The target is a DUF2325 domain-containing protein from Bacillaceae, or possibly one domain of it: MKTVLIVGGRRNKSFEKKGHEKQFRIMHHPAHVKQKKSKKYFESMIKQSDCIILYTDACSHQNMWDIRELSKSHQKPIVYPKGTGTSQALQLAREALEKKQIC

The starting binder is a nanobody, numbered straight along its chain: QVQLQESGGGLVQAGGSLRLSCAASGRTFGIAEMGWFRQAPGKEREFVAAIDLSTGKTYDADSVKGRFAISRDNAKNTVYLQMNSLKPEDTAVYYCAAYMLRREGSVEINFLYWGQGTQVTVSS

Folding the sequences together gives this model.
């Protein structure tokens, strides 16, 4: 079972419900747009995940750069949904995981 | 492959100014954003400023807001960090970074490049 980390968004219940339908374990860090977290906090969550969904409007620019760096160093694919619903975001995560495995 | 070359660091008195430059070379097509980070001894590397190369939008950390400004040249291959009203706590190694995205269908593959850093020392 693959774990998807979602950074941002306000639809935690929808992510968990639809994630289970797609055989995903969901880790959700819902956005407080102005709340900053340490890089170590995100590293812990990213290490436990297989894929990251990042809503860039939902985190500080510093945290966005931290997550980008951690995604690269831990080889975790990252996707950027744009104003889409929960199902489309999870479909992007599935596609990203499939492309990583093919490579 | 992208290479980043920082320049402009040095020793400066408190209240002074410096301008850092970061030139990107190699396969620079597709760089989406460039930025500056710094690391003081015993501290984590921290974000300083970034610029979105498609829109020109800039971002800066609260600790430097109003004192530092990121900009770019017309060719978008070089970014600058203008540092004014420097304080001893600004002393750090400053790193340039470039973030590149390549789209394959709905999936974006990221590439993150770092420079080797340039020392900035602010004396009291």
């Amino acid at each position: 079972m693959k774990t998807v980390l979602i950074v941002g968004g306000r639809r935690n219940k929808s992510f968990e419900k639809k994630g289970h339908e797609k055989q995903f374990r969901i880790m959700h860090h819902p956005a407080h747009v102005k709340q900053k977290k340490s890089k170590k906090y995100f590293e812990s969550m990213i290490k436990q995940s297989d894929c990251i969904i990042l809503y860039t409007d939902a985190c500080s620019h510093q945290n966005m750069w931290d997550i980008r760096e951690l995604s690269k160093s831990h080889q975790k694919p990252i996707v950027y949904p744009k104003g889409t619903g929960t199902s489309q975001a999870l479909q992007l995560a599935r596609e990203a995981l499939e492309k990583k495995q093919i490579c | 492959q992208v290479q980043l070359q920082e320049s402009g660091g040095g020793l400066v008195q408190a209240g002074g100014s410096l301008r850092l430059s970061c030139a990107a070379s190699g396969r620079t097509f597709g760089i989406a954003e460039m930025g500056w980070f710094r690391q003081a001894p015993g501290k984590e590397r921290e974000f300083v400023a970034a610029i979105d190369l498609s829109t020109g939008k800039t971002y800066d950390a609260d600790s430097v807001k109003g004192r530092f400004a990121i900009s770019r040249d017309n060719a978008k291959n070089t970014v600058y960090l203008q540092m004014n009203s420097l304080k001893p706590e600004d002393t750090a190694v400053y790193y340039c970074a470039a973030y590149m995205l390549r789209r394959e269908g709905s999936v974006e593959i990221n590439f993150l490049y770092w420079g080797q850093g340039t020392q900035v020392t602010v004396s009291s």

All structures and changes in binding described here are computed predictions, not measurements.

The first candidate carries Y59L+Y99E+E104Q. The binder's Tyr59, in CDR2, rests on the target's His61. In CDR3, Tyr99 lies against target Trp65 and Arg68 and hydrogen-bonds to Tyr80, while Glu104 grazes Lys99. How does the candidate stack up against the parent sequence on predicted binding?

Far behind it, with no reliable placement on the target. Trading the ring at 99 for a small charged group plausibly removes important packing, though the other edits may contribute.

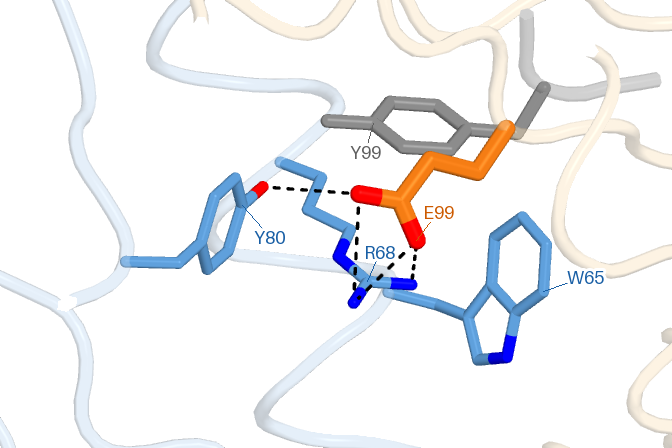
Y99E beside target Trp65, Arg68 and Tyr80, with the old side chain gray, the new one orange and target residues blue. Dashes in these pictures mark polar contacts in a single prediction; the text goes by what most predictions agree on, which may be fewer bonds.

E33W replaces a CDR1 glutamate that packs against and hydrogen-bonds to target His61 and Trp65, and forms a salt bridge with Arg68. Would you expect a stronger or weaker binder?

Much weaker, by prediction, and no convincing complex forms. Tryptophan gives up the salt bridge and may be too bulky for this spot.

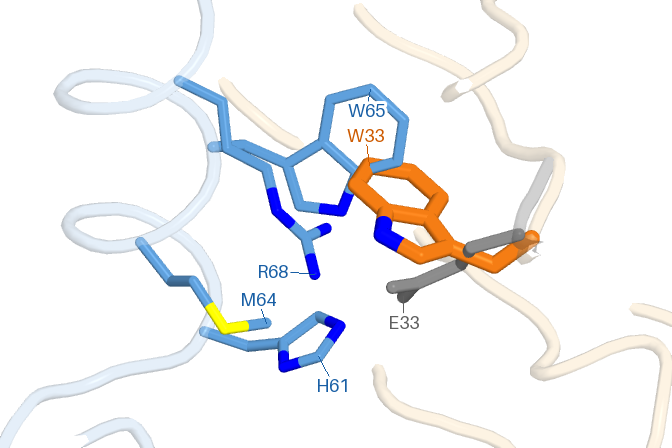
E33W laid onto the parent's pose, near target His61, Met64, Trp65 and Arg68.

Y99W+L101Q+N110D alters CDR3, where Tyr99 meets target Trp65, Arg68 and Tyr80, Leu101 leans on Tyr80, and Asn110 sits against Ile78. Does it make the modelled binder stickier?

Yes, stickier, and it becomes the parent sequence. The binder's Trp99 packs against all three of the tyrosine's partners, while Gln101 only brushes Tyr80. Asp110 gains a salt bridge and a backbone hydrogen bond with target Lys72, and both packs against and hydrogen-bonds to Tyr80. A broader ring and a well-placed negative charge could each help, but their effects are not separated here.

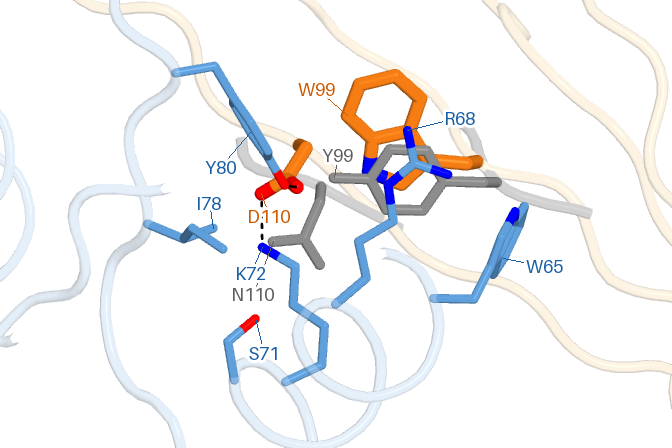
Y99W and N110D among target Trp65, Arg68, Lys72, Ile78 and Tyr80.

In A50V+W99F+D110N+L112I, CDR2's Ala50 starts at the fringe of target His61 and Trp65. Trp99 covers target Trp65, Arg68 and Tyr80, Asp110 holds Lys72 and Tyr80, and CDR3's Leu112 lies on Trp65, Glu69 and Lys72. In which direction do these edits push predicted binding?

Downward. Val50 reaches target His61 and Ile112 keeps comparable packing, but Phe99 no longer reaches Tyr80, and neutral Asn110 loses the salt bridge and hydrogen bonds. The binder's Glu33 and Phe47 also stop packing on Trp65. These losses probably outweigh new backbone hydrogen bonds from the framework to target Gln62.

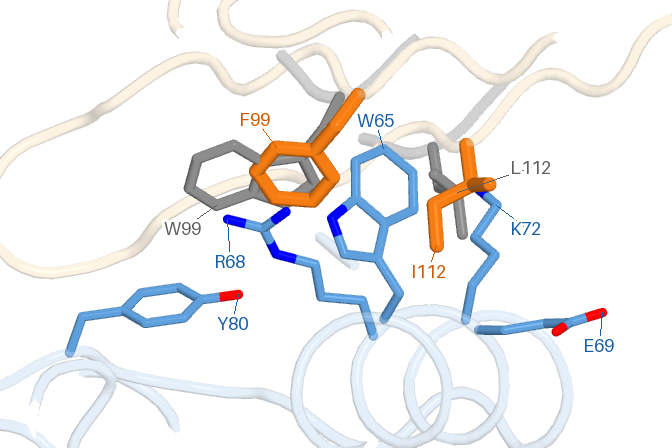
L112I and W99F with target Trp65, Arg68, Glu69, Lys72 and Tyr80.

W99L+Q101L+E104D+D110G changes the binder's Trp99, on target Trp65, Arg68 and Tyr80, and Gln101, at the edge of Tyr80. It also changes Glu104 and Asp110, salt-bridged to target Lys99 and Lys72 respectively. Would it be expected to raise or lower binding?

Lower it greatly, most likely, as the candidate finds no dependable pose. Leucine lacks tryptophan's broad face and glycine has no side chain to pair with lysine, so two anchors may be lost together.

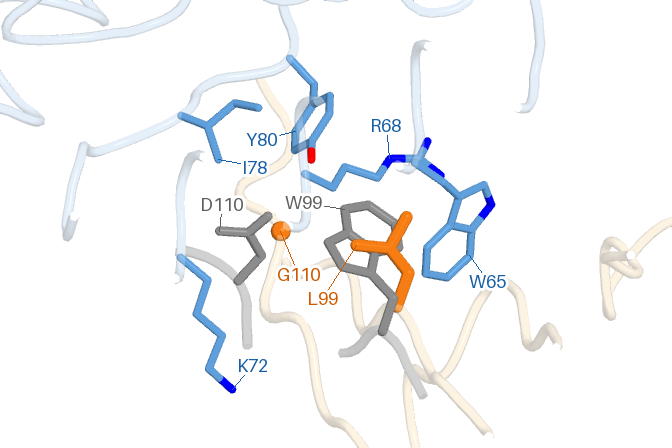
W99L and D110G near target Trp65, Arg68, Lys72, Ile78 and Tyr80.

Y59P replaces the CDR2 tyrosine that rests on target His61. How does this candidate compare with the parent sequence on predicted binding?

Roughly level, so the edit is not kept. Proline still packs on His61, although the binder's Asp62 loses a salt bridge to target Lys36. In this setting a small ring seems to be enough.

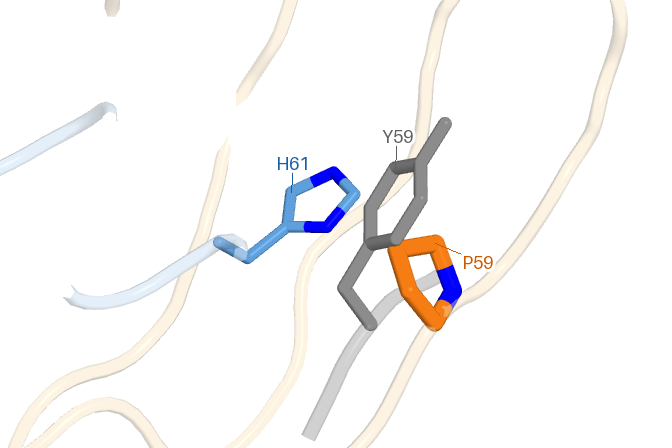
Y59P beside target His61.

E33F replaces the glutamate that now hydrogen-bonds to target His61, packs on Trp65 and pairs with Arg68. Would you call the modelled result a stronger or weaker binder?

Stronger, and it is the new parent sequence. Phe33 keeps only the packing on Trp65. The binder's Phe37 moves from target Trp65 to Glu69, its Ala97 leaves Trp65, and its Arg45 gains a backbone hydrogen bond to target Lys39. Aromatic packing may compensate for the missing polar bonds, but the contacts do not clearly explain the gain.

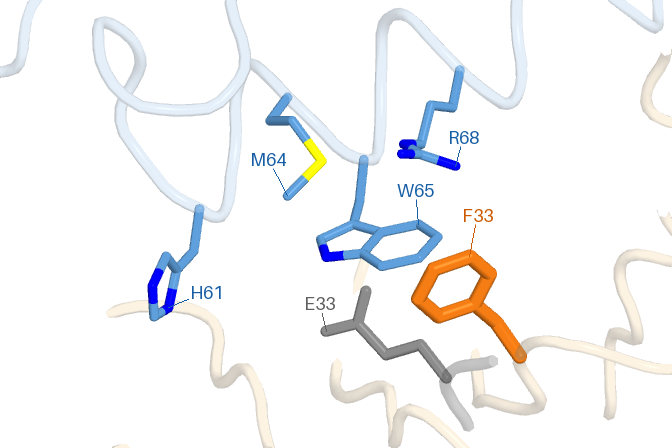
E33F with target His61, Met64, Trp65 and Arg68.

Y59P is now made in the Phe33 parent, where Tyr59 lies against target His61, Met64 and Trp65. Is the binder predicted to be stickier?

No, far less sticky, with no trustworthy pose. The same edit is harmless alongside Glu33. With Phe33, the tyrosine covers more of the target helix and has apparently become a support that proline cannot replace.

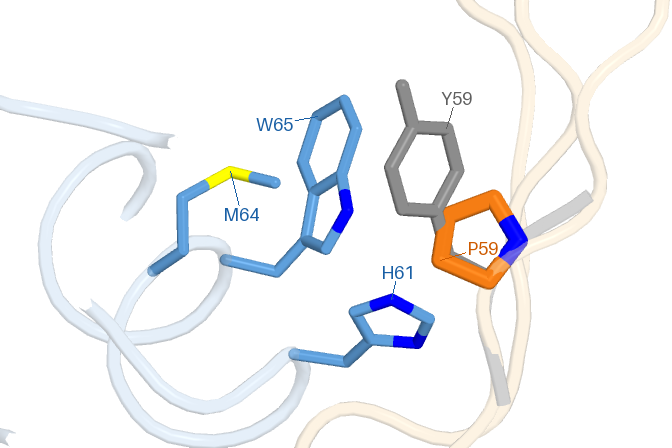
Y59P laid onto the parent's pose, near target His61, Met64 and Trp65.

F33S+A50Y+V107Y changes the binder's Phe33 and Ala50, both against target Trp65, and CDR3's Val107, against Leu92 and Glu95 on another helix. Which way does computed binding move?

Sharply downward, and no credible complex emerges. Serine strips away packing, while tyrosines in place of two small side chains may crowd the interface. Any of the three edits could be responsible.

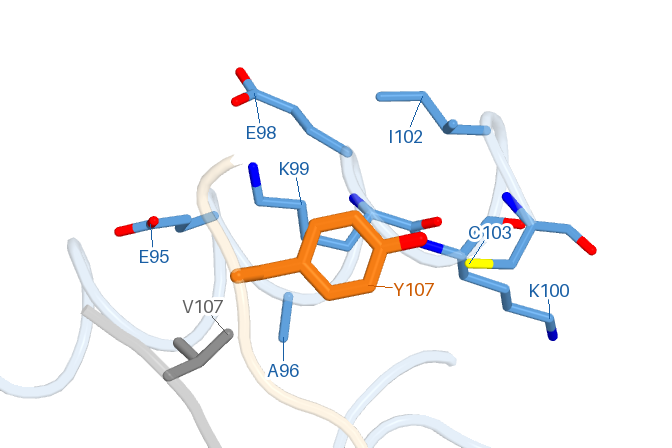
V107Y laid onto the parent's pose, near target Glu95, Ala96, Glu98 and Lys99.

Consider F33E+R102S+E104D+D110P. The binder's Phe33 sits on target Trp65, Arg102 skims Cys103, and Glu104 lies along Lys99. Asp110 pairs with target Arg68 and hydrogen-bonds to Lys72 and Tyr80. Relative to the parent sequence, should we expect binding to rise or fall?

Fall steeply, most likely. The pose shifts, and although Glu33 recovers its bonds to target His61, Trp65 and Arg68, none of the three new CDR3 residues holds a lasting contact. Proline at 110 is a reasonable suspect, since it lacks both the charge and a backbone NH, and it restricts the loop's shape.

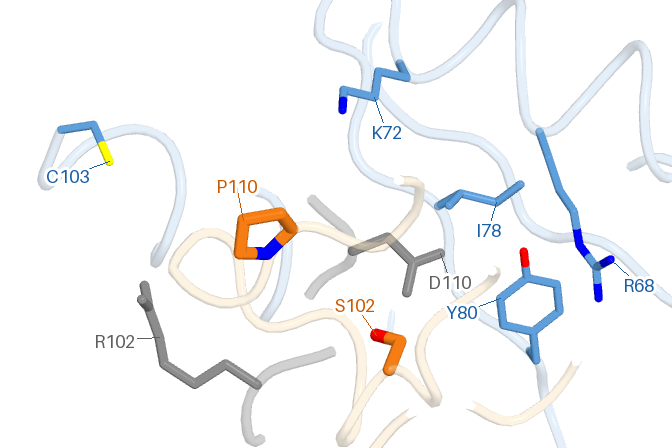
D110P and R102S with target Arg68, Lys72, Ile78, Tyr80 and Cys103.

F33L puts an aliphatic side chain in place of the ring that packs on target Trp65. Where does the candidate stand against the parent sequence on predicted binding?

Far behind, with no settled pose. Hydrophobicity alone seems insufficient at 33. Leucine offers neither phenylalanine's flat face nor glutamate's charge, and the earlier tryptophan result suggests that a ring must also be the right size.

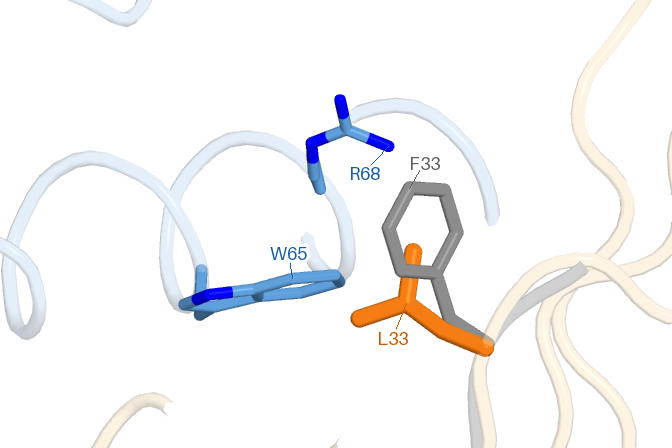
F33L laid onto the parent's pose, near target Trp65 and Arg68.

E108N removes the charge from a CDR3 residue that only grazes target Ile78. Is the predicted result a stronger or weaker binder?

Neither; it is comparable to before, and the parent sequence stays. Asn108 makes the same glancing contact, which suggests that this side chain contributes little to the interface.

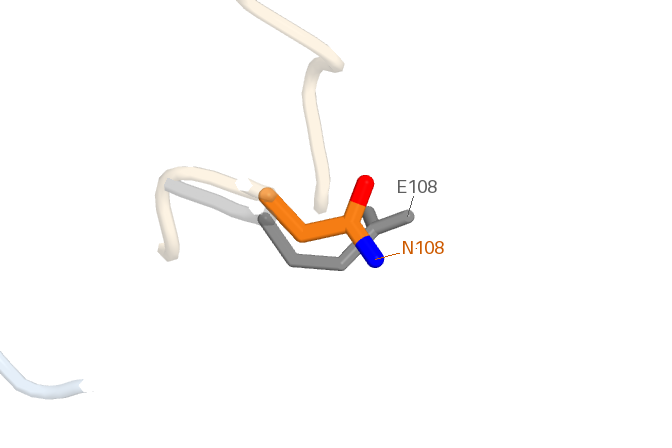
E108N, with no target residue close enough to be drawn.

L112K changes the leucine lying against target Glu69 and Lys72. Does it make the modelled binder stickier?

No, much less sticky, and its position on the target becomes uncertain. Pairing with Glu69 might look attractive, but the target's Lys72 is also adjacent. Repulsion and the loss of leucine's compact nonpolar surface may both count against a lysine here.

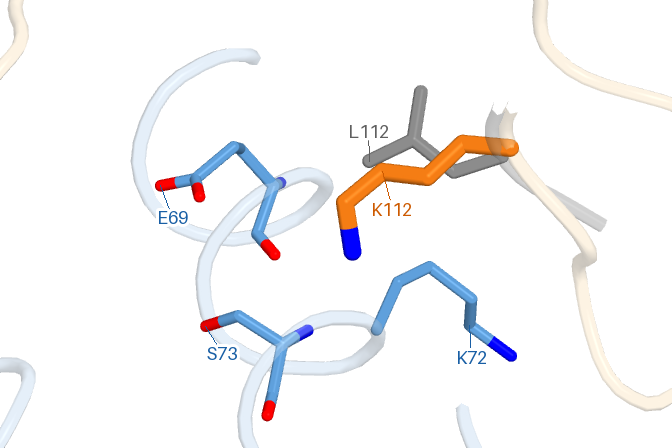
L112K laid onto the parent's pose, near target Glu69, Lys72 and Ser73.

W99Y restores the starting residue at a position where, in this parent, tryptophan packs only on target Trp65. In which direction does it push predicted binding?

Far downward, leaving no reliable pose. Tyrosine supports a complex in the starting design, so context matters, but here the larger indole ring appears necessary. This single edit strengthens the case that Trp99 is an anchor.

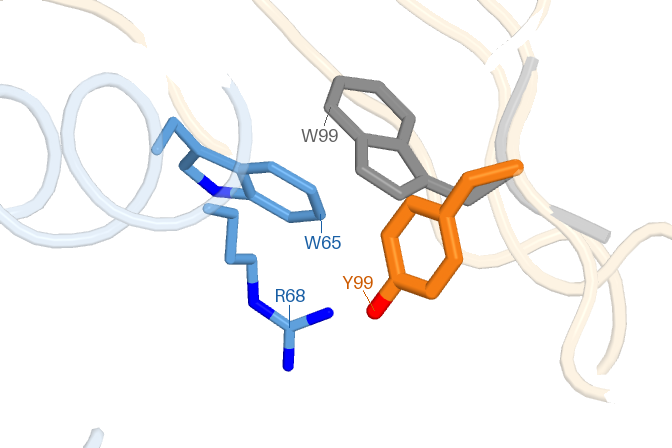
W99Y laid onto the parent's pose, near target Trp65 and Arg68.

F33E+Y59P+M100G+V107L spans all three CDRs. The binder's Phe33 touches target Trp65, Tyr59 covers His61, Met64 and Trp65, Met100 has no persistent partner, and Val107 meets Leu92 and Glu95. Would these edits be expected to raise or lower binding?

Raise it, most likely, and all four pass into the parent sequence. Glu33 packs on target Trp65 and restores the salt bridge to Arg68, Pro59 rests on His61, and Leu107 lies against Glu95 and Ala96. The binder's Trp99 regains target Arg68 and Tyr80, and Phe37 returns to Trp65. Gly100 makes no steady contact but may let the loop settle differently. No edit can take sole credit, though proline at 59 again seems compatible with Glu33.

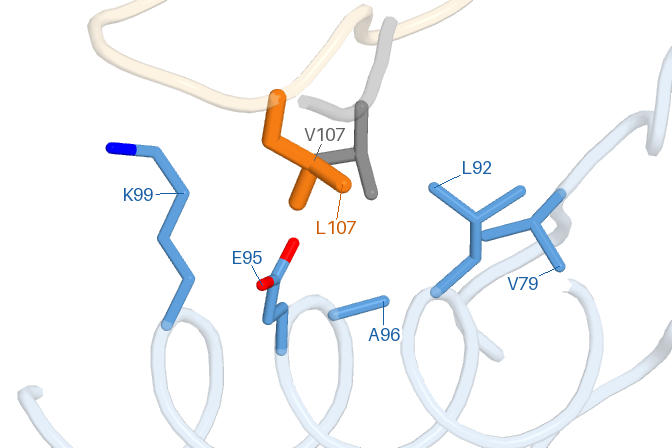
V107L among target Val79, Leu92, Glu95, Ala96 and Lys99.

W99D replaces the tryptophan that now packs on target Trp65, Arg68 and Tyr80 and hydrogen-bonds to Tyr80. How does the candidate stack up against the parent sequence in the prediction?

Far behind it, without a convincing complex. Aspartate could in principle pair with Arg68, but it is probably much too small and polar to fill the space between the target's aromatic rings.

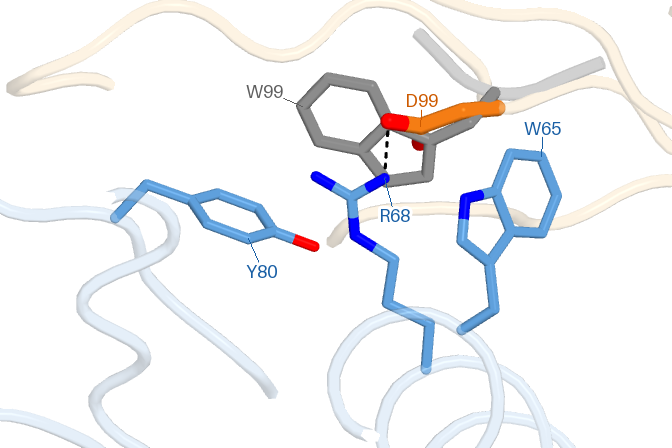
W99D beside target Trp65, Arg68 and Tyr80.

In P59K+S106G+L107V+L112I, the binder's Pro59 starts on target His61 and Ser106 at the edge of Glu95. Leu107 starts on Glu95 and Ala96, and Leu112 on Trp65, Arg68 and Glu69. Would you predict a stronger or weaker binder?

Much weaker. Lys59 still meets His61, and Ile112 trades Arg68 for Lys72. Gly106 just reaches target Lys99, and Val107 leaves Glu95 and Ala96 for that same lysine, while the binder's Glu104 loses its packing and salt bridge there. A poorer fit of CDR3 along this helix may explain the drop, despite a regained hydrogen bond from Glu33 to target His61.

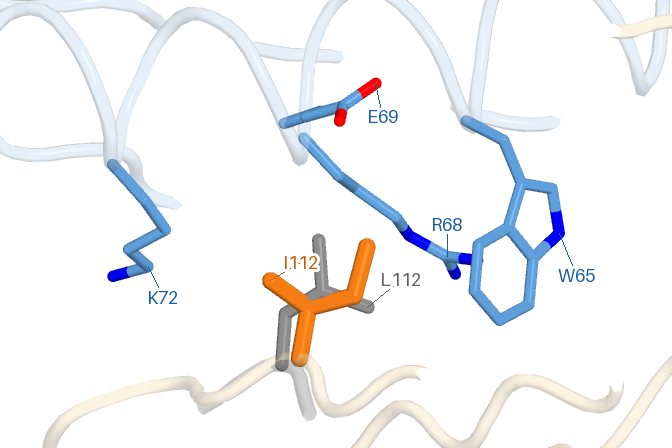
L112I with target Trp65, Arg68, Glu69 and Lys72.

E33M+W99D+F111Y changes the binder's Glu33, on target Trp65 and paired with Arg68, Trp99, against both of those and Tyr80, and CDR3's Phe111, which brushes Lys72. Is the binder expected to become stickier?

No, far less sticky, with no dependable pose. W99D alone has the same effect on this parent, so little can be learned about the other two edits beyond their failure to rescue it.

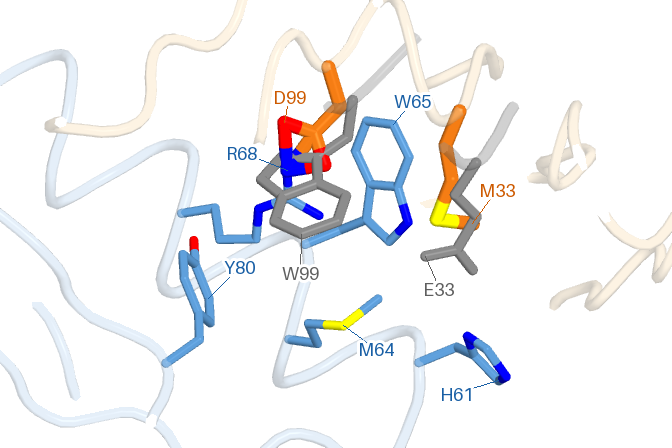
W99D and E33M near target His61, Met64, Trp65, Arg68 and Tyr80.

The best design overall carries Y59P+Y99W+M100G+L101Q+V107L+N110D relative to the start. It has a confidently modelled interface and is predicted to bind far better than the starting nanobody: QVQLQESGGGLVQAGGSLRLSCAASGRTFGIAEMGWFRQAPGKEREFVAAIDLSTGKTPDADSVKGRFAISRDNAKNTVYLQMNSLKPEDTAVYYCAAWGQRREGSLEIDFLYWGQGTQVTVSS

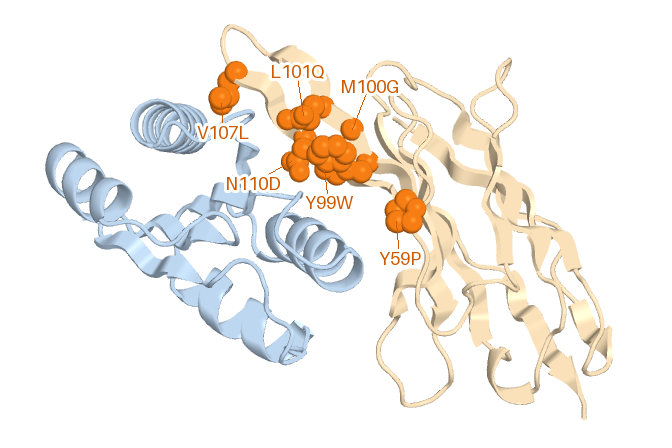
The whole final complex, with the target pale blue, the binder pale orange and side chains that differ from the start as orange spheres.

The predictions favor a binder that surrounds the target's helical Trp65 and reaches across to Tyr80 on a strand. Tryptophan at binder position 99 spans the two, supported around Trp65 by Phe37, Phe47, Ala97 and a nonpolar Leu112. They also favor acidic side chains facing the target's basic ones: Glu33 with Arg68, Asp110 with Lys72, and Glu104 with Lys99. Leu107 adds packing on target Glu95 and Ala96, although the choices at 104, 107 and 110 are never tested alone.

Positions 33 and 59 are best chosen together, since Glu33 tolerates proline at 59 whereas Phe33 appears to need the tyrosine. Position 108 seems to offer some freedom. The predictions argue against smaller or acidic replacements for Trp99, tryptophan or leucine at 33, lysine at 112 and, less certainly, giving up the aspartate at 110.